# Fitting a nanobody to the charged helices of a ferredoxin

A helical surface covered in charged side chains is an awkward thing to bind. Water already solvates those groups well, so a binder that covers them must supply partners in return, and where acids and bases sit close together, a charge that suits one can repel its neighbour. That is the problem posed by this site on a ferredoxin from Candidatus Melainabacteria. The binder is a nanobody of 119 residues. Every structure and binding effect described here is computed, and none has been measured.

Target sequence: MPKILNLKQVWRDCIESCSDCHNVCVETAAYSLQQGGELSDAKHIAILYDCIDICQASINSMSRGSELANKICATCGNICEICANHCDMFDDSKVKDCARVCRECAAQCREMAAVSV

Starting nanobody: QVQLQESGGGLVQAGGSLRLSCAASGTISNLKAQGWYRQAPGKQREWVAGIFRGGSTVYADFVKGRFTISRDNAKNTVFLQMNSLKPEDTAVYYCNRRERYRRSSDNPWGKGTQVTVSS

Predicted complex (target, then binder):
Amino acid sequence: MPKILNLKQVWRDCIESCSDCHNVCVETAAYSLQQGGELSDAKHIAILYDCIDICQASINSMSRGSELANKICATCGNICEICANHCDMFDDSKVKDCARVCRECAAQCREMAAVSV
Amino acid sequence: QVQLQESGGGLVQAGGSLRLSCAASGTISNLKAQGWYRQAPGKQREWVAGIFRGGSTVYADFVKGRFTISRDNAKNTVFLQMNSLKPEDTAVYYCNRRERYRRSSDNPWGKGTQVTVSS
Repeated sequence: MPKILNLKQVWRDCIESCSDCHNVCVETAAYSLQQGGELSDAKHIAILYDCIDICQASINSMSRGSELANKICATCGNICEICANHCDMFDDSKVKDCARVCRECAAQCREMAAVSV
Repeated sequence: QVQLQESGGGLVQAGGSLRLSCAASGTISNLKAQGWYRQAPGKQREWVAGIFRGGSTVYADFVKGRFTISRDNAKNTVFLQMNSLKPEDTAVYYCNRRERYRRSSDNPWGKGTQVTVSS
């Protein structure tokens, strides 16, 4: 088990990042559908939804103190990075902010996943 | 209220290097992250790099490996070391800081510092 003090700070930072990412991805999906055109592309919307789902699962797992939280966060990191890379393809200010949030979340999730048992 | 001042931009040949500075004045309580952004003519502003309160760093995919963000807490200053510069890096570079539980859109932007990379 990681030391309580170090785990508490890493978990709090990761929960905050996943919460921000979840909310921004929900907002960005709604925004993208309202804008239409290339932003309403099914792949774009699907990736945002996958990011929403894994961020919520990560928040739930970390909030419970689950011994599986590291594994769930590792997957969250991978999915958030994919989402960030995809969002960066659009020249839209809101989608680019979503890319930043997802990239930061991926980094925090990788740090959380790297905390050993 | 925090005031941010970007500096260190200029004209440089492709392949060259620049070091940007972002000096902050004021209180930095509730800091979540500090970051660099850029805006090229006719393009939306895009995030480049960030450094978390705890010191961990994160980079946009398109600049990873060429840029390094760092922080000097004693001087309340954030840096962006830019190496192997390309013409597509030409932009106005801005720093920003984000506080916990505030959206980044609520923070005012400064004047930025111009980086121009000639071929």

Numbering runs sequentially along each chain, without an antibody scheme. In the starting model, the nanobody's K32, R53 and R100 face an acidic strip formed by the target's D13, E16 and D20. Its W47, F52, S56, V58 and R98 meet a second stretch, from the target's R100 to E111. Each mutant is made from, and compared with, the best design so far, which I call the working design. All changes are in the nanobody.

## 1. K32I, R98A and S104D

Within the binder, these changes are predicted to decrease affinity sharply. No reliable pose emerges, so only the old contacts can guide us. K32 in CDR1 pairs with the target's D20 and R98 in CDR3 with the target's E104, while S104 has no steady partner. Removing two salt bridges is a plausible cause, though we cannot divide the blame.

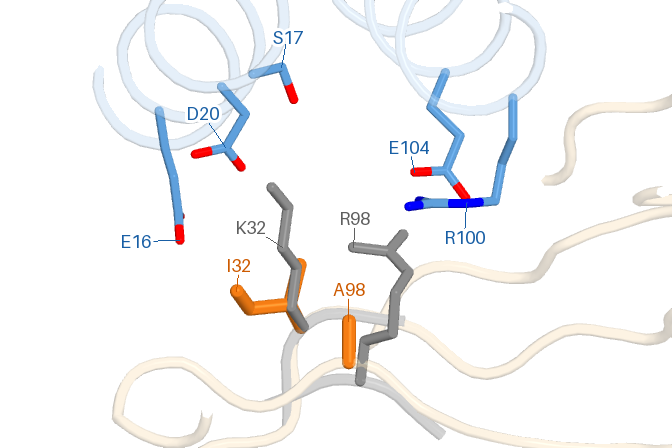
K32I and R98A laid onto the earlier pose near the target's E16, D20, R100 and E104, with old side chains in gray, new ones in orange and target residues in blue. In every panel, a dashed line is a polar contact in that particular model; only those that persist from model to model count as bonds in the text.

## 2. F52S and R98Y

When introduced together, F52S and R98Y greatly impair predicted binding, again leaving no trustworthy pose. Serine is much too small to replace the CDR2 ring lying against the target's E104 and Q108, and tyrosine cannot reproduce the salt bridge of R98. Either loss could matter.

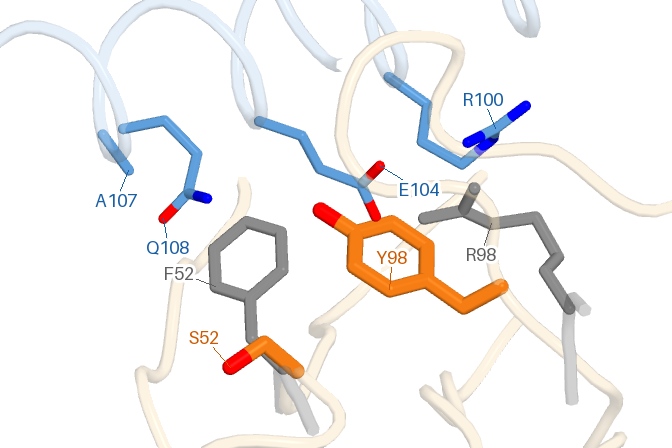
F52S and R98Y laid onto the earlier pose beside the target's R100, E104, A107 and Q108.

## 3. F52L

After F52L, the binder is expected to bind much more tightly. Leucine keeps the contacts with the target's E104 and Q108 and adds A107. Nearby, the nanobody's S56 gains a backbone hydrogen bond and packing with the target's E111, and its R53 reaches the target's Q9, although framework residues Y37 and Q44 lose some contacts. A smaller, branched hydrophobe probably lets CDR2 settle against the helix better than a flat ring does. This becomes the working design.

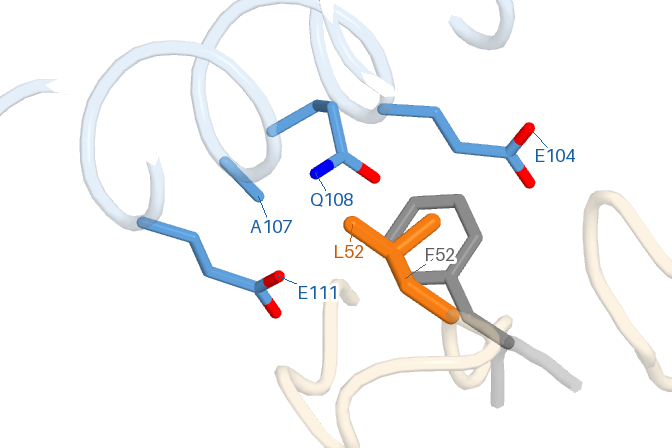
F52L with the target's E104, A107, Q108 and E111.

## 4. K32L and S56T

The K32L and S56T changes lower computed affinity by a large margin. Leucine touches the target's E16 and D20 but offers them no charge, and the nanobody's R98 picks up D20 instead. Threonine keeps one hydrogen bond to the target's E111 but loses the backbone bond and the packing. Both ends of the interface appear to suffer, and neither change is kept.

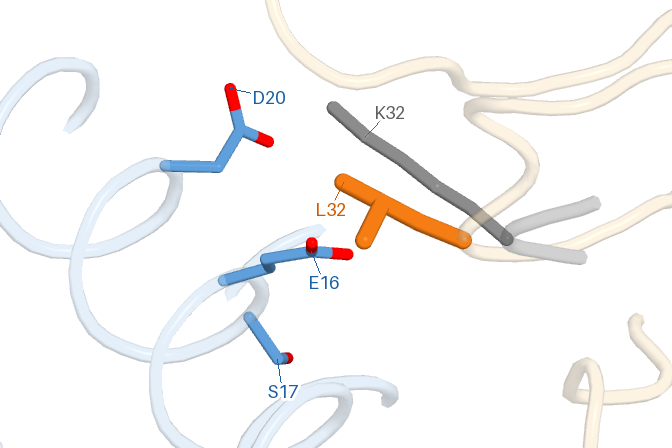
K32L with the target's E16, S17 and D20.

## 5. A33V and S104E

Introducing A33V and S104E improves predicted binding. In CDR1, valine rests against the target's E104, which alanine only grazed, while L52 loses that contact. In CDR3, the new glutamate forms a salt bridge with the target's R100, despite lying near the target's D97. The packing, the charge pair or both could account for the gain. The two changes enter the working design.

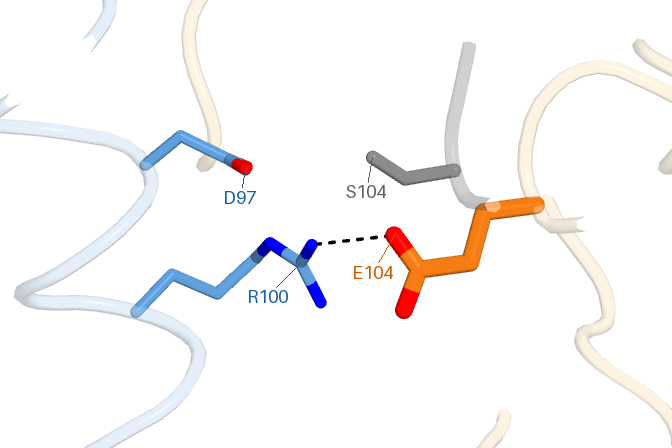
S104E with the target's D97 and R100.

## 6. G55L, V58P and R98L

After these three changes, the binder is predicted to bind far more loosely, and it finds no dependable pose. R98L removes the salt bridge to the target's E104. In CDR2, proline replaces a valine that leans on that same glutamate, and leucine replaces a glycine at the fringe of the target's E111. Both substitutions restrict the backbone and might distort the loop.

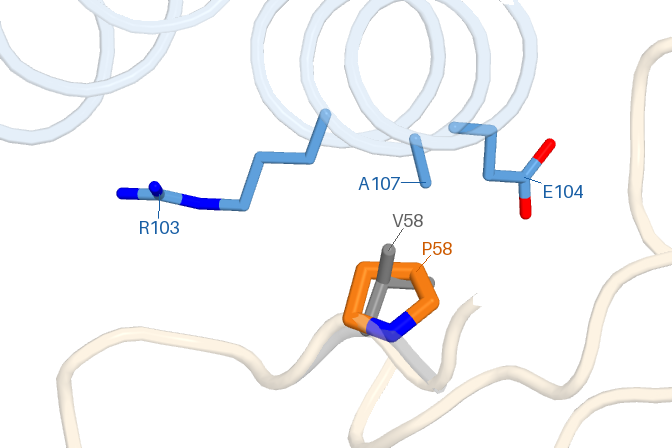
V58P laid onto the earlier pose near the target's R103, E104 and A107.

## 7. K32N and R100L

Within the binder, K32N and R100L decrease predicted affinity. Asparagine loses the bridge to the target's D20 and finds no steady replacement. The CDR3 arginine had paired with the target's D13 and E16, whereas leucine ends up against the target's Q108. The bridge from the nanobody's E104 also disappears. Stripping two positive charges from the acidic strip seems to unsettle the wider interface.

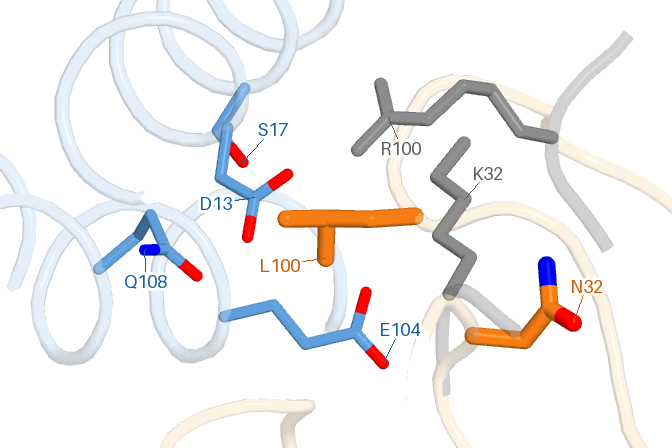
R100L and K32N with the target's D13, S17, E104 and Q108, the old binder laid onto the new pose.

## 8. S56N and Y101F

Together, S56N and Y101F impair modelled binding. Asparagine bonds to the backbone of the target's A107, giving up both hydrogen bonds that serine makes to E111. Residue 101 in CDR3 is marginal to the interface with either ring. The loss at E111 is therefore the more visible explanation, though this pair cannot prove it.

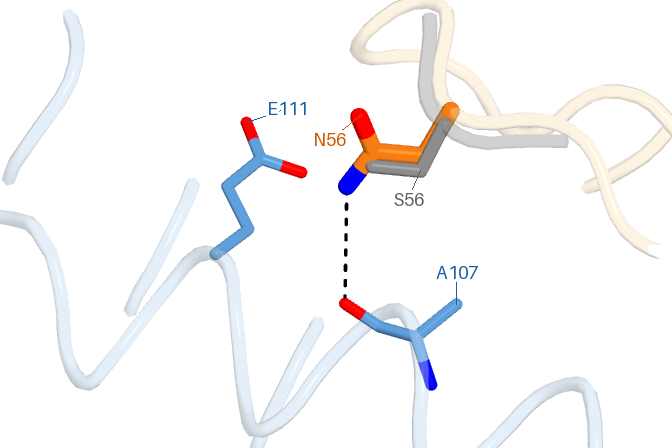
S56N with the target's A107 and E111.

## 9. K32R

After K32R, the binder is expected to bind about as before. Arginine preserves the bridge to the target's D20 and spreads onto D13 and E16. Meanwhile, the nanobody's R100 loses its bridge to E16 and its packing on D13, and V33 slips off the target's E104. The gains and losses appear to cancel, and the working design keeps lysine.

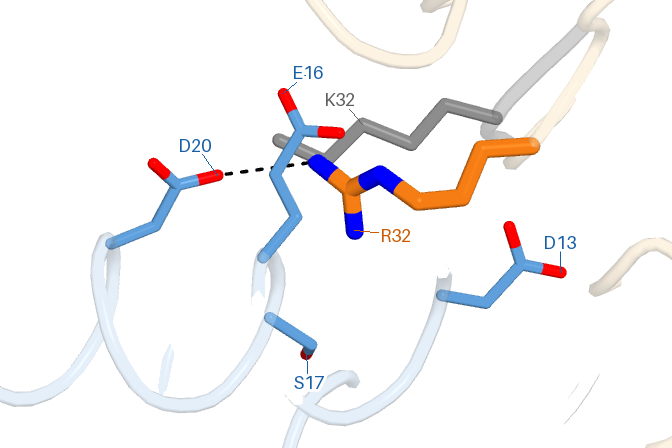
K32R with the target's D13, E16, S17 and D20.

## 10. K32R, R53A and V58T

These changes leave predicted affinity essentially unaltered. R32 bridges the target's E16 and D20 and hydrogen-bonds to S17, while the nanobody's R100 moves from E16 toward Q9. Alanine gives up the contacts of R53 with the target's Q9 and D13, and residue 58 trades the target's E104 for R103. The R53 salt bridge thus looks dispensable in this setting, but nothing is carried forward.

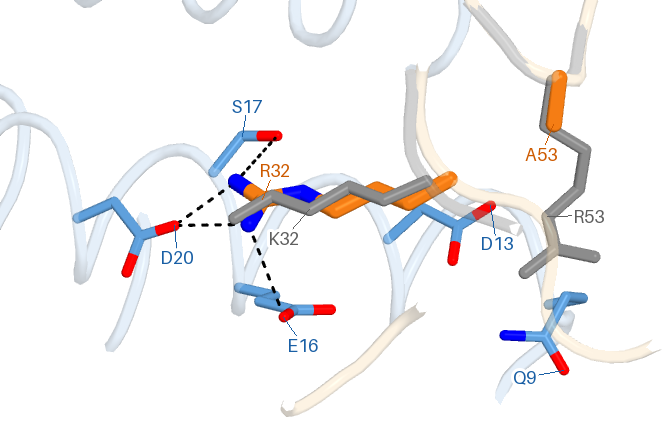
K32R and R53A with the target's Q9, D13, E16, S17 and D20.

## 11. I28S and V58T

When introduced into this binder, I28S and V58T have no clear effect on computed binding. Residue 28 in CDR1 has no steady contact in either form, and threonine, shaped much like valine, still lies against the target's E104. The pose shifts, with the nanobody's K32 exchanging the target's D20 for E16 and its R100 letting go of D13. The acidic strip seems to allow alternative pairings. The working design stands.

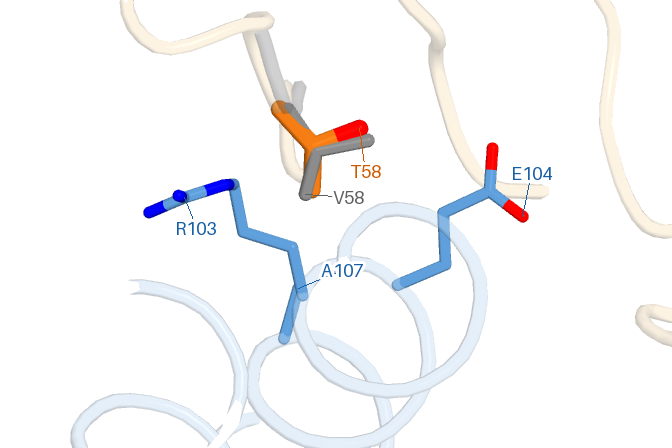
V58T with the target's R103, E104 and A107.

## 12. S56Y

After S56Y, the binder is predicted to bind more loosely. Tyrosine lies across the target's R110 and E111, but both hydrogen bonds to E111 are gone. Because this change is made alone, it is good evidence that added bulk here does not repay the loss of serine's close polar fit.

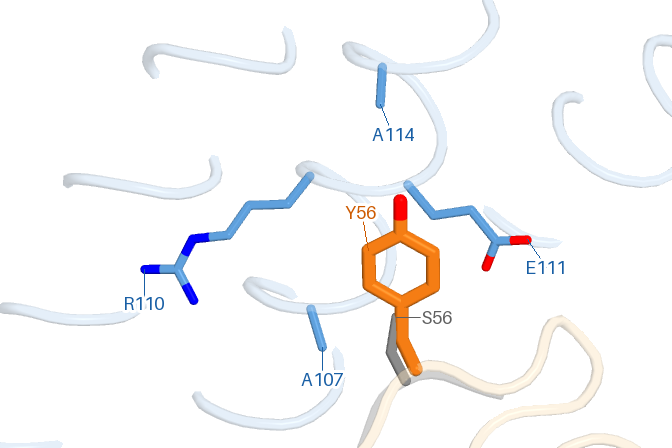
S56Y with the target's A107, R110, E111 and A114.

## 13. R53K and R98M

Within the binder, R53K and R98M cause a large drop in predicted affinity. Lysine keeps the bridge to the target's D13, though not the contact with Q9. Methionine loses the bridge to the target's E104, and CDR3 rearranges: its R100 leaves D13, and Y101 reaches the target's N23 and E27. I suspect R98M most, even though it relieves a like-charge approach to the target's R100.

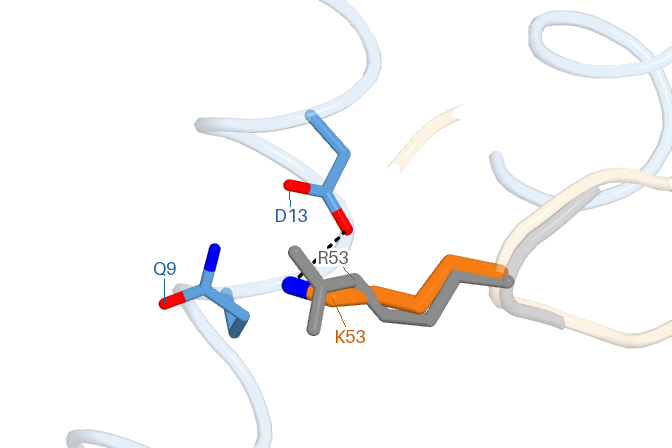
R53K with the target's Q9 and D13.

## 14. G54S, Y59W and R100Y

Introducing these changes impairs predicted binding. In CDR2, S54 gains a hydrogen bond to the target's E111 as S56 loses its backbone bond there, and residue 59 still only brushes the target's R103. Y100 lies against the target's D13 and E16 and bonds to the D13 backbone, but both salt bridges are lost. Covering these acids is probably a poor substitute for pairing with their charge.

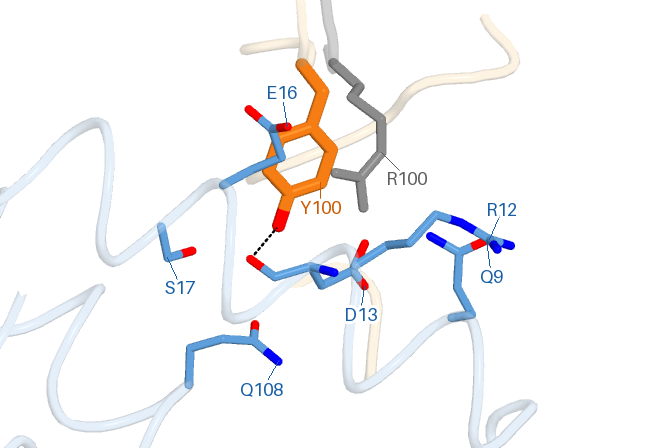
R100Y with the target's Q9, R12, D13, E16, S17 and Q108.

## 15. L31V, K32R and R53A

After these changes, the binder is expected to bind more tightly. R32 lies along the target's D13, E16 and S17 and bridges E16 and D20. As A53 withdraws from the target's Q9 and D13, the nanobody's R100 moves from E16 to Q9 while holding D13, and Y101 settles on E16. The charges may now be shared out better. Yet mutant 10 has the same K32R and R53A without a gain, and residue 31 in CDR1 has no steady target contact, so the contacts do not fully explain the result. All three changes join the working design.

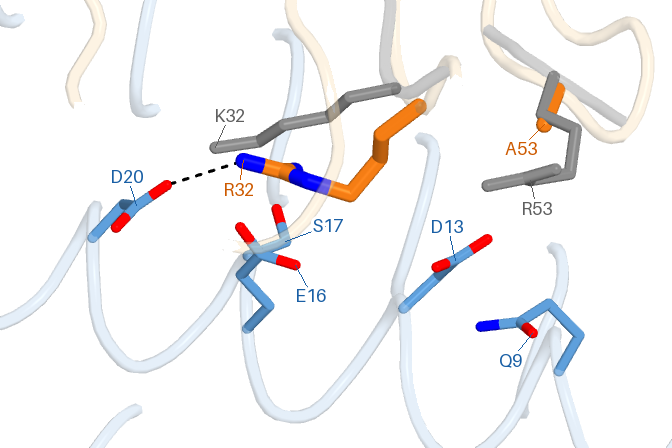
K32R and R53A beside the target's Q9, D13, E16, S17 and D20.

## 16. R32T, G55D and R98W

These changes decrease computed affinity severely, and no convincing pose remains. Replacing the two arginines removes the partners of the target's E16, D20 and E104. G55D also puts an acid where glycine skirted the target's E111. Each is a plausible electrostatic penalty, but their shares are unknown.

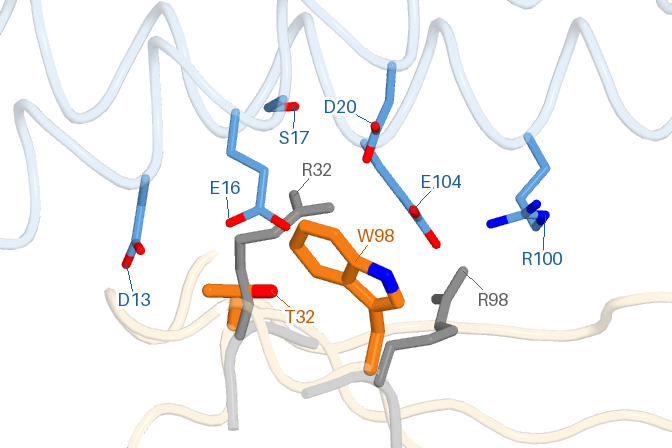
R32T and R98W laid onto the earlier pose near the target's D13, E16, S17, D20, R100 and E104.

## 17. R32Q, G54A and Y101K

When introduced together, these changes greatly impair predicted binding. Glutamine touches the target's D13 and bonds to its backbone, but forfeits the bridges to E16 and D20. K101 does not step in, and it loses the packing and backbone hydrogen bond that tyrosine made with E16. Residue 54 remains peripheral. Positive charge apparently helps only where it is positioned to meet an acid.

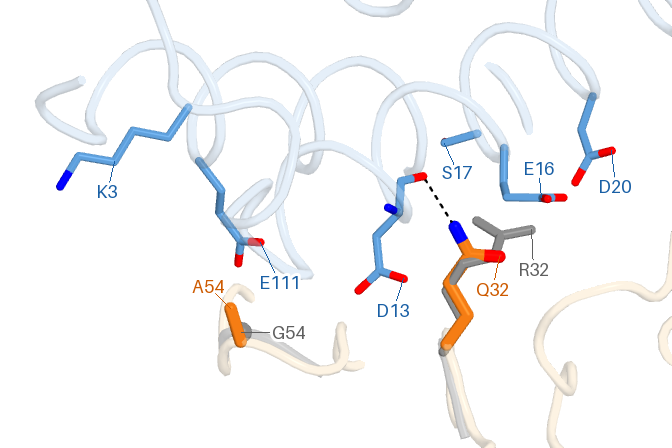
R32Q and G54A with the target's K3, D13, E16, S17, D20 and E111.

## 18. V58I, R100Y and Y101F

After these changes, the binder is predicted to bind far more loosely. I58 keeps the contacts with the target's R103 and E104, and F101 keeps those with E16. Y100 hydrogen-bonds to the target's Q9 and D13 and touches R12, but loses the salt bridge to D13. That lost charge is the clearest suspect, although the contacts alone hardly explain so large a drop.

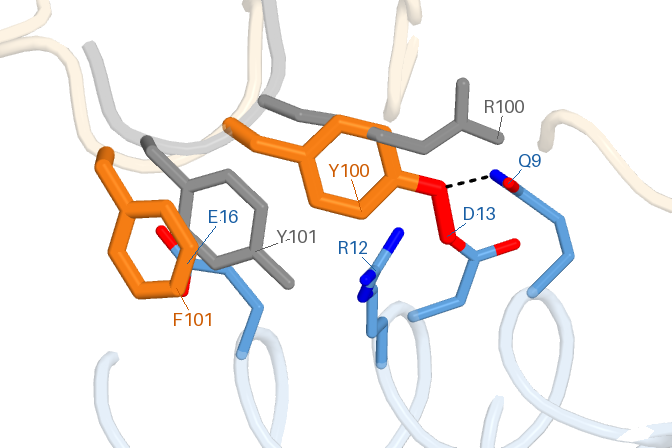
R100Y and Y101F with the target's Q9, R12, D13 and E16.

## The resulting design

The best design overall is mutant 15, which carries L31V, K32R, A33V, F52L, R53A and S104E. Its interface is modelled with confidence, and it is predicted to bind far better than the starting nanobody.

Final nanobody: QVQLQESGGGLVQAGGSLRLSCAASGTISNVRVQGWYRQAPGKQREWVAGILAGGSTVYADFVKGRFTISRDNAKNTVFLQMNSLKPEDTAVYYCNRRERYRRESDNPWGKGTQVTVSS

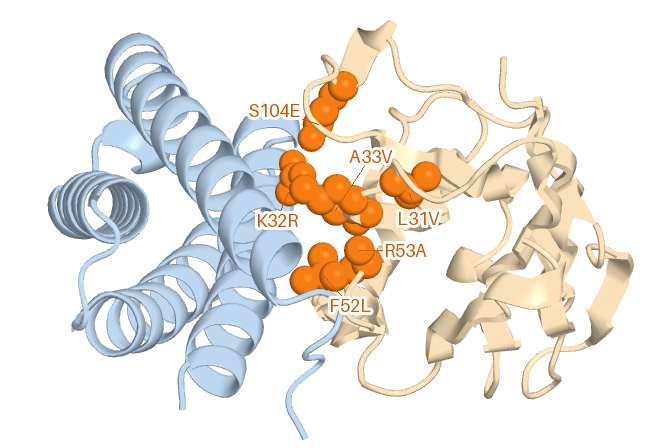
The whole final complex, with the target in pale blue, the binder in pale orange and side chains that differ from the start as orange spheres.

## What this target wants from a binder

The predictions favor well-placed positive charge at three nanobody positions. Lysine or arginine at 32 serves the target's E16 and D20, arginine at 100 serves D13, and arginine at 98 serves the target's E104. Every mutant that neutralizes one of these fares worse, severely so whenever 98 is involved, although each also carries other changes. The arginine at 53 can be spared, at least alongside R32.

In CDR2, the predictions favor a compact fit: leucine at 52 against the target's A107 and Q108, serine at 56 bonding to E111, and valine at 58, where threonine also seems tolerated. Framework Y37 and W47 cover the target's R100, with W47 extending to R103, though neither is varied here. A glutamate at nanobody position 104 pairs with the target's R100 and is favored together with valine at 33.

The models argue against enlarging residue 56, returning to phenylalanine at 52, or trading the three key charges for neutral side chains, even ones that add packing or hydrogen bonds.